Designing a nanobody against a RelE/ParE family toxin

The target was a RelE/ParE family toxin from a type II toxin-antitoxin system of Lactobacillaceae. The site on it was made mostly of loops, with several aromatic side chains and prolines.

Target sequence: MIVQDIKKRRNAWRISKRAKNTELVSKLGLPQSEILKIVFDKLSWQDYSSGPEIDDHRPPRPGSIWKFGLIIGPYNCYLKFQDKPSGTVLWISIHPAERPMNLPYR

Starting nanobody: EVQLVESGGGLVQPGGSLTLSCAASGFTFSDYLMAWYRQAPGKKRELVAGIVLDVILDYMDSVKGRFTISRDNAKNSVYLQMNSLRAEDTAVYYCAARDPKSPSGYYWGQGTLVTVSS

The predicted pose of the binder on its target:
Amino acid sequence: MIVQDIKKRRNAWRISKRAKNTELVSKLGLPQSEILKIVFDKLSWQDYSSGPEIDDHRPPRPGSIWKFGLIIGPYNCYLKFQDKPSGTVLWISIHPAERPMNLPYR
Amino acid sequence: EVQLVESGGGLVQPGGSLTLSCAASGFTFSDYLMAWYRQAPGKKRELVAGIVLDVILDYMDSVKGRFTISRDNAKNSVYLQMNSLRAEDTAVYYCAARDPKSPSGYYWGQGTLVTVSS
């Protein structure tokens, strides 16, 4: 159970240092560590959008890609992580979504 | 035309077991998100378990460790094995299918009644 499994590995959560991932820090006035805590507290498997998928790099990097949609403050957010074989959970995206997300279980 | 037909419901005593089956037709089964929902009288329909491809997403908290979702793509079927049944599991159980490529492609079976009573 992917959400349960990644939450057990909270100490292995890493976030990509992309400019888009600073957007919630600015909009909410919260440090990234607090945003990750909100994700840990609120994320449910019912927030699932898509995955598991193969990484779209060439060649594809190891680990399944998972996408979720979550409301953080007033923002509908796009969440994307790679579940690495090492056990690292790499958050590639945690930022406001540009379009409504498809959440098949919501 | 997409069809989902549930079977395996019935009357069972507390602590008993049932296996629900959902036979699917009219779509490429292996590509669809599959789920079981249930609805008790006077209550909202609630998501019980979900499966994507051959990966179990999760279960609702009250059924974890007792229920198992599974999928047989050769038989175009999804199953719910229900063990250690309790009175609160009494509900109509629905199979659901969702096209991952279409927000509006959401399909329901007719439901199968599970009654857990002494």

Numbering ran sequentially along each chain. All structures and changes in binding came from prediction, and none from measurement.

At the start, the binder's CDR2 laid Leu57 against the target's Trp45, Tyr48, Trp66 and Tyr105. Framework Leu47 also met Trp45 and Tyr105, while Leu33 in CDR1 and Arg98 in CDR3 reached the target's Pro104.

The first mutant had proline in place of Gly50 in CDR2 and serine in place of Pro103 in CDR3, and it ranked worse than the start. Gly50 had grazed the target's Trp45 and Tyr105, and Pro103 its Asn102. Now the binder could not be placed reliably, perhaps because loop flexibility had changed at either position.

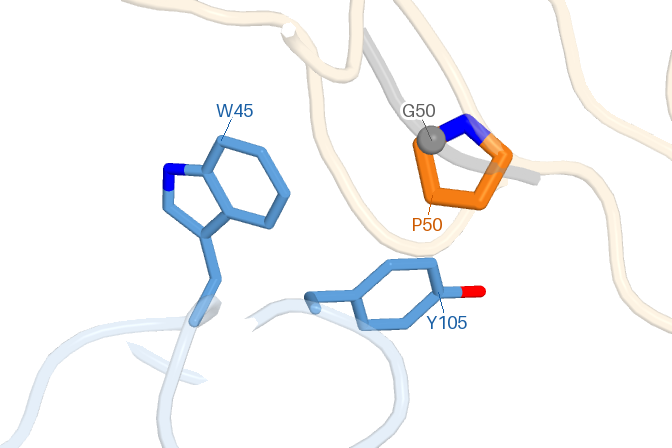
Proline in place of Gly50, with the old side chain gray, the new one orange, and the target's Trp45 and Tyr105 blue. In every panel, a dashed line is a polar contact in that particular model; some don't hold up in repeat predictions, and the text doesn't count them.

Valine in place of Ile56 in CDR2 made little difference to the ranking. Both side chains only brushed the target's Met1, so the missing methyl group apparently mattered little.

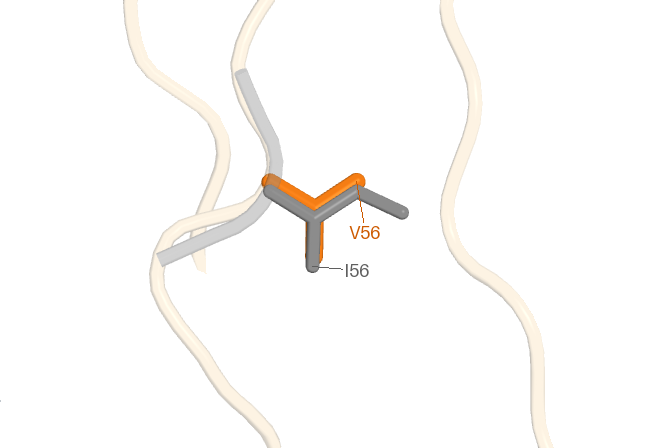
Valine in place of Ile56, with no target residue near enough to draw.

Tyrosine in place of Asp58, also in CDR2, was expected to hurt. The aspartate had rested against the target's Met1 and Trp45. With tyrosine no dependable complex emerged, suggesting too little room for a ring.

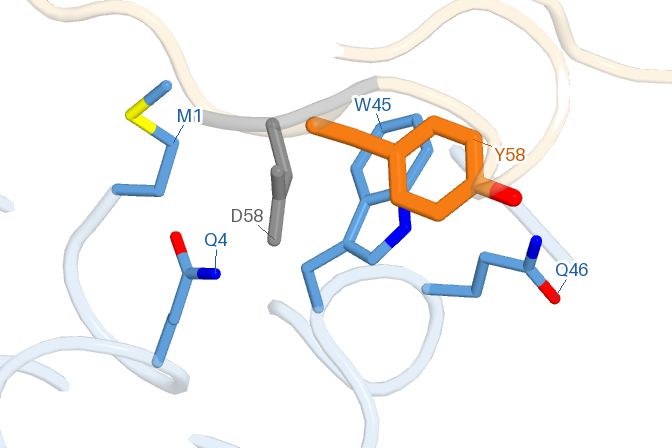
Tyrosine in place of Asp58, overlaid on the earlier pose, with the target's Met1, Gln4, Trp45 and Gln46.

Next door, tryptophan in place of Tyr59 ranked worse. Tyrosine had lain against the target's Met1, whereas the mutant's position was uncertain. The larger indole may not have fitted.

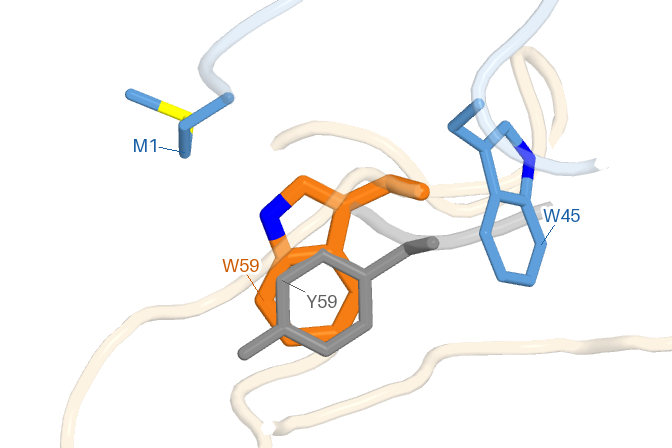
Tryptophan in place of Tyr59, beside the target's Met1 and Trp45.

With tryptophan in place of Asp58, the design ranked worse. Packing against the target's Met1 and Trp45 again gave way to an unsettled model, strengthening the case against bulk here.

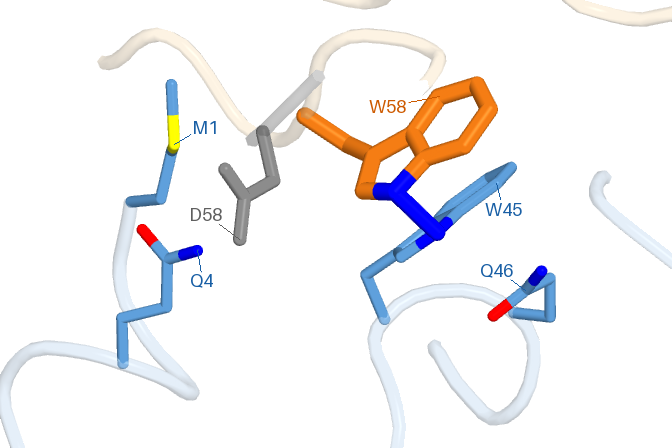
Tryptophan in place of Asp58, with the target's Met1, Gln4, Trp45 and Gln46.

A CDR2 mutant with isoleucine in place of Val55 and glycine in place of Asp58 ranked far better and became the running best. Isoleucine kept valine's hydrophobic contacts with the target's Pro52 and Trp66, while glycine only skimmed Met1 and Trp45. The backbone of binder Tyr59 gained a hydrogen bond to Trp45, and binder Leu33 reached target Tyr105, although binder Val52 eased off target Tyr48. Removing the aspartate may have let the backbone settle, or isoleucine may have filled its space better. Neither was tried alone.

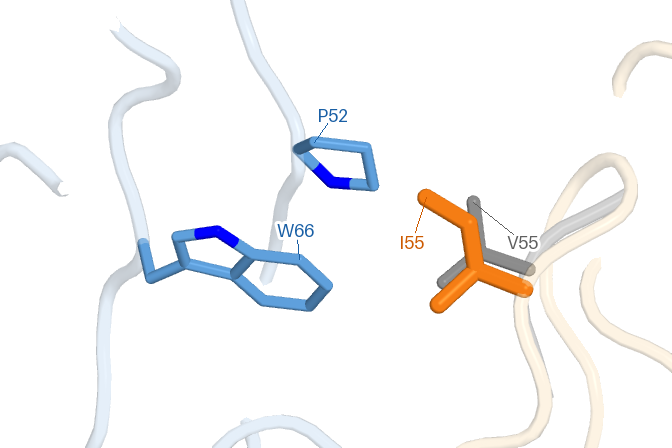
Isoleucine in place of Val55, with the target's Pro52 and Trp66.

Methionine in place of Leu33, together with threonine in place of Tyr59, was expected to hurt greatly. Methionine preserved the packing against the target's Tyr48, Pro104 and Tyr105. The short threonine, however, lost the contact with target Met1 and the backbone hydrogen bond to Trp45, and binder Leu57 came away from Trp45 too. That pointed toward position 59 without clearing methionine.

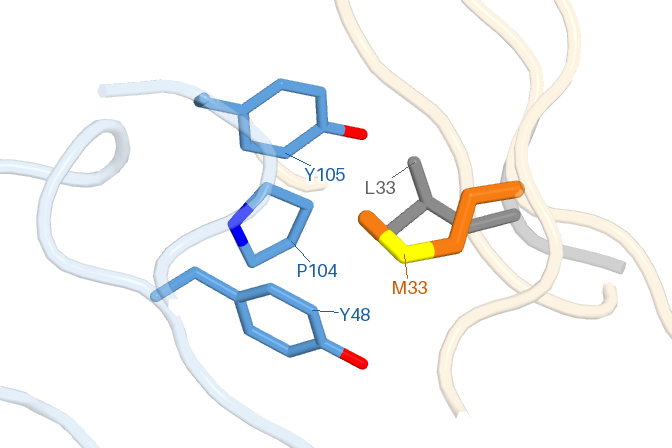
Methionine in place of Leu33, with the target's Tyr48, Pro104 and Tyr105.

Leucine in place of Arg98 ranked better and was carried forward. In the running best, the arginine had simply leaned on the target's Pro104. Leucine did likewise, and binder Tyr106 joined it there. A compact, uncharged side chain plausibly suited the nonpolar proline ring better.

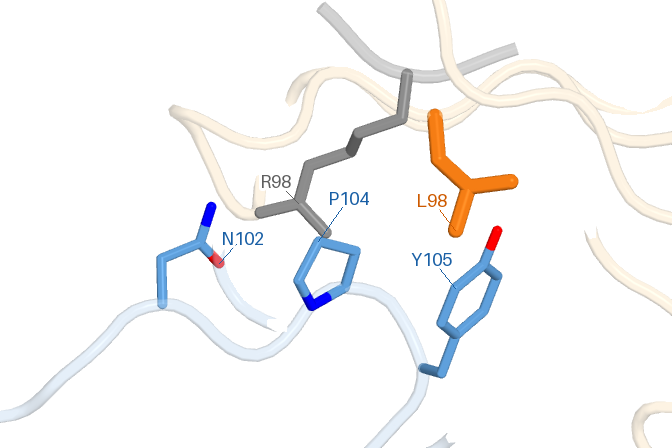
Leucine in place of Arg98, with the target's Asn102, Pro104 and Tyr105.

Putting threonine in place of Gly58 made the design rank far worse. Glycine's faint contact with the target's Met1 and Trp45 gave way to an unreliable placement. Even a small branched side chain may have crowded this spot or restricted the backbone.

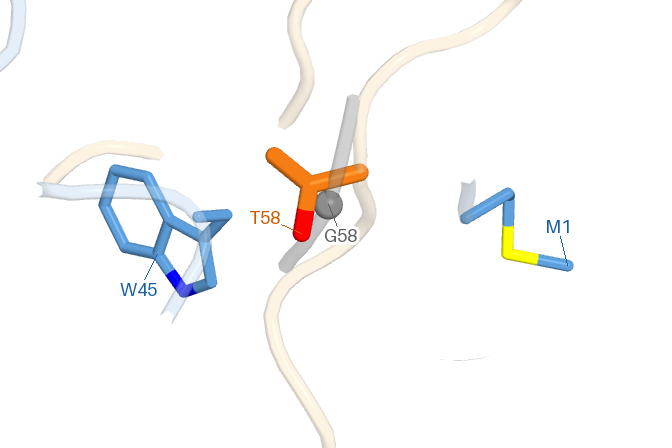
Threonine in place of Gly58, beside the target's Met1 and Trp45.

The next mutant carried tryptophan in place of Ala35 in CDR1 and phenylalanine in place of Leu57, and it ranked far worse. Alanine had just reached the target's Tyr105, while leucine had nestled among Trp45, Tyr48, Trp66 and Tyr105. No convincing arrangement remained, and either new ring could have overfilled this aromatic patch.

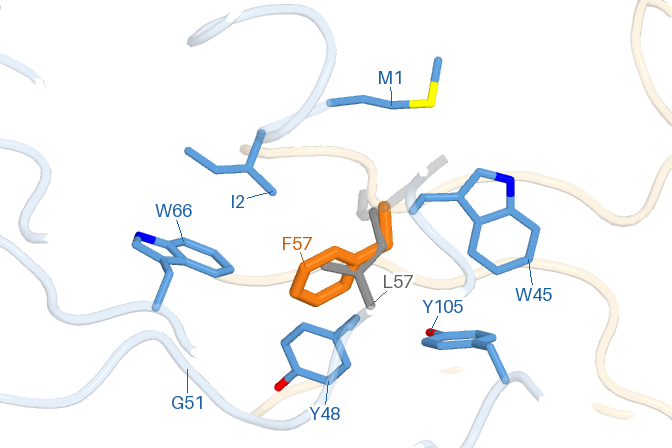
Phenylalanine in place of Leu57, with target residues including Trp45, Tyr48, Trp66 and Tyr105.

In CDR3, serine in place of Asp99 was expected neither to help nor to hurt, and was not kept. Aspartate had lightly touched the target's Asn102, and serine brushed both Asn102 and Pro104. The negative charge seemed dispensable.

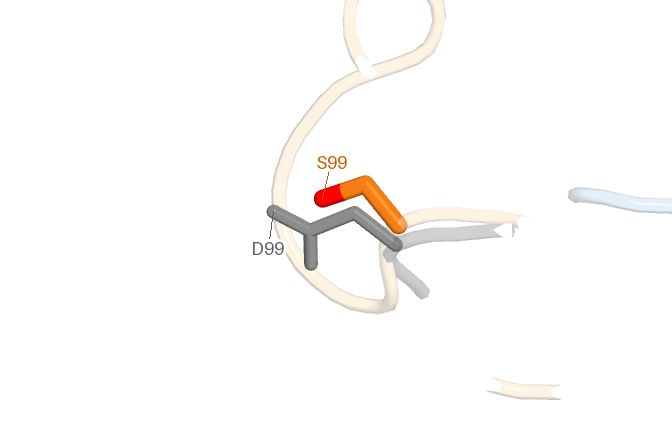
Serine in place of Asp99, with no target residue close enough to show.

Aspartate in place of Val52 and arginine in place of Ile56, both in CDR2, together ranked far worse. Valine had skirted the target's Tyr48, Gly51 and Pro52, and isoleucine by now rested on Met1. The mutant found no trustworthy position, perhaps because one or both charges were costly to bury against largely nonpolar neighbors.

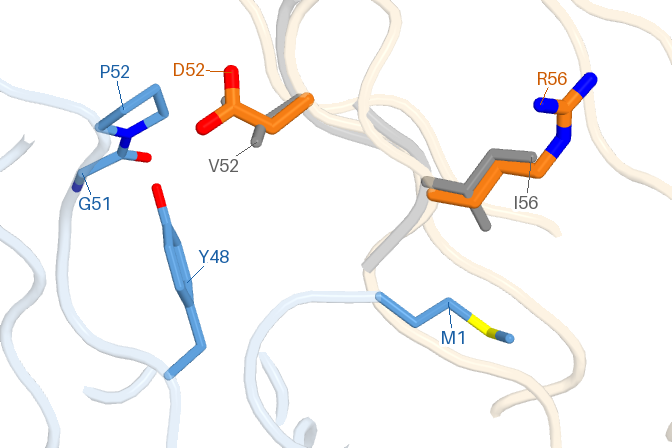
Aspartate in place of Val52 and arginine in place of Ile56, overlaid on the earlier pose, with the target's Met1, Tyr48, Gly51 and Pro52.

Serine in place of Tyr106 in CDR3 was expected to help, and this mutant became the running best. Tyrosine had packed against the target's Pro104 and hydrogen-bonded to its backbone, whereas serine made no lasting contact. The contacts did not explain the gain.

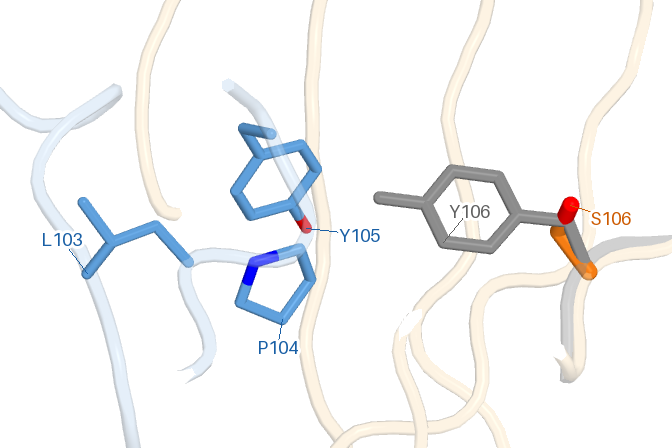
Serine in place of Tyr106, with the target's Leu103, Pro104 and Tyr105.

With asparagine in place of Pro100 in CDR3, the design ranked about the same. The backbone hydrogen bond to the target's Asn102 persisted, and asparagine added a hydrogen bond to the backbone of target Ser49 and packing against Pro104. Binder Val52 also settled back onto target Tyr48. Extra contacts thus brought no clear gain, and the running best stood.

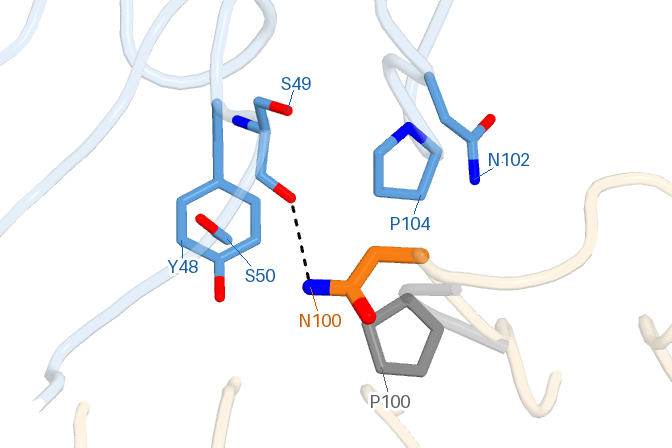
Asparagine in place of Pro100, with target residues including Ser49, Asn102 and Pro104.

Phenylalanine in place of Ile51 in CDR2 ranked worse. A glancing contact with the target's Tyr105 became a hydrogen bond from the binder's backbone, but binder Pro103 lost its packing against target Asn102. The ring may have shifted the loops, trading one contact for another.

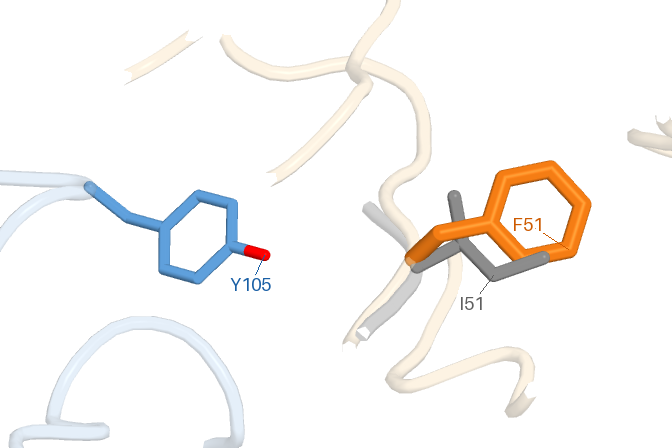
Phenylalanine in place of Ile51, beside the target's Tyr105.

Combining proline in place of Leu33 with asparagine in place of Pro100 gave a mutant that ranked better, and both were kept. Proline gave up leucine's contacts with the target's Tyr48 and Pro104 but held Tyr105. Asparagine covered Pro104 and retained the backbone bond to target Asn102. Around Tyr105, the backbones of binder Met34 and Ile51 gained hydrogen bonds, and binder Ala35 packed closer. Since asparagine alone had changed little, proline seemed necessary, perhaps making room for Tyr105, though the two may have cooperated.

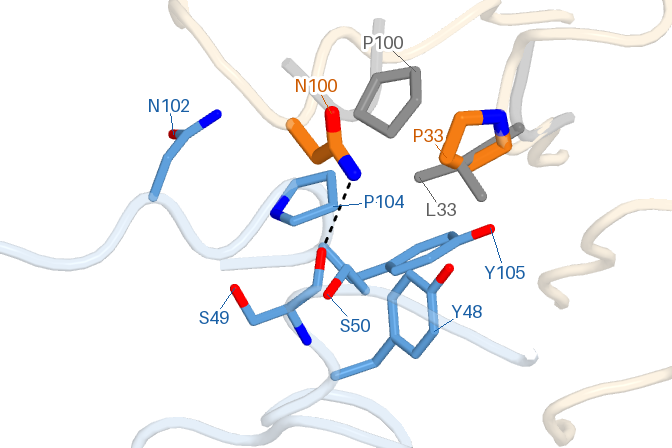
Proline in place of Leu33 and asparagine in place of Pro100, with target residues including Tyr48, Asn102, Pro104 and Tyr105.

Valine in place of Ala35, paired with phenylalanine in place of Tyr59, was expected to hurt badly. Valine still met the target's Tyr105, but the backbone of binder Ile51 lost its bond to that residue. Phenylalanine only grazed target Met1 and Trp45, without tyrosine's packing or backbone hydrogen bond. Either valine's bulk or the missing hydroxyl could have displaced the backbone.

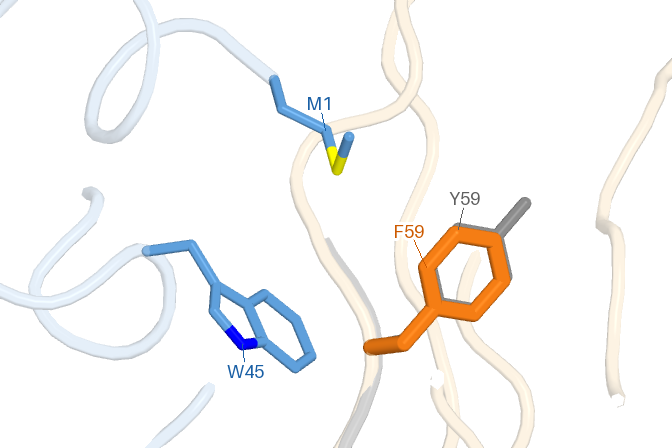
Phenylalanine in place of Tyr59, with the target's Met1 and Trp45.

Threonine in place of Gly58, tried on the newer running best, ranked far worse again. Glycine had still only skimmed the target's Met1 and Trp45, and threonine once more left the complex poorly defined. A residue with so little contact evidently could still matter greatly.

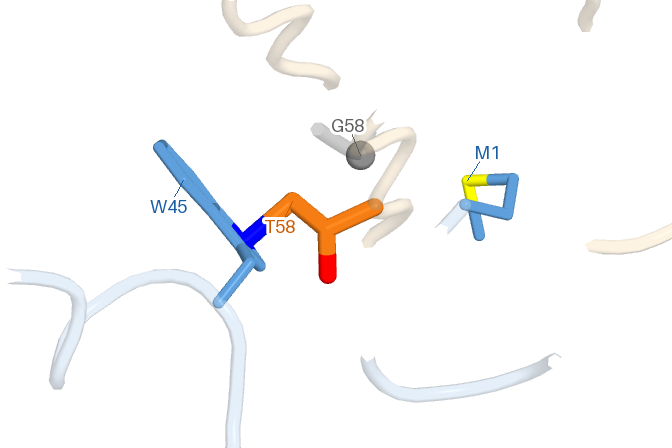
Threonine in place of Gly58, near the target's Met1 and Trp45.

The best design overall carried Pro33, Ile55, Gly58, Leu98, Asn100 and Ser106. It ranked far better than the start, and its interface was predicted with confidence.

Final nanobody: EVQLVESGGGLVQPGGSLTLSCAASGFTFSDYPMAWYRQAPGKKRELVAGIVLDIILGYMDSVKGRFTISRDNAKNSVYLQMNSLRAEDTAVYYCAALDNKSPSGSYWGQGTLVTVSS

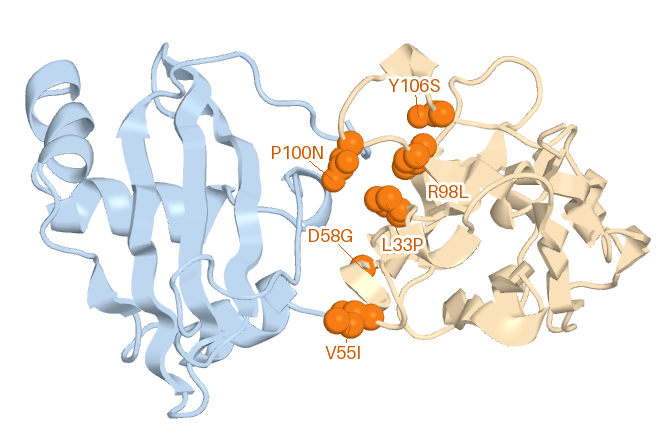
The whole final complex, with the target pale blue, the binder pale orange and the side chains changed from the start as orange spheres.

In sum, the predictions favored aliphatic side chains against this target's aromatic and proline rings. The binder's Leu47 and Leu57 covered Trp45 and Tyr105, its Val52, Leu53 and Ile55 covered the patch of Tyr48, Pro52 and Trp66, and its Leu98 met Pro104 and Tyr105. They also favored close backbone approach. Compact Pro33 and Ala35 accompanied hydrogen bonds from binder Met34 and Ile51 to target Tyr105, Gly58 sat beside the bond from binder Tyr59 to target Trp45, and binder Asp99 and Asn100 bonded to target Asn102. Serine was preferred to tyrosine at binder position 106.

The predictions disfavored threonine or aromatic rings at binder position 58, phenylalanine at 51, and every mutant that replaced Tyr59. On the weaker evidence of paired mutations, they also argued against proline at 50, extra bulk at 35 and 57, and charges at 52 and 56.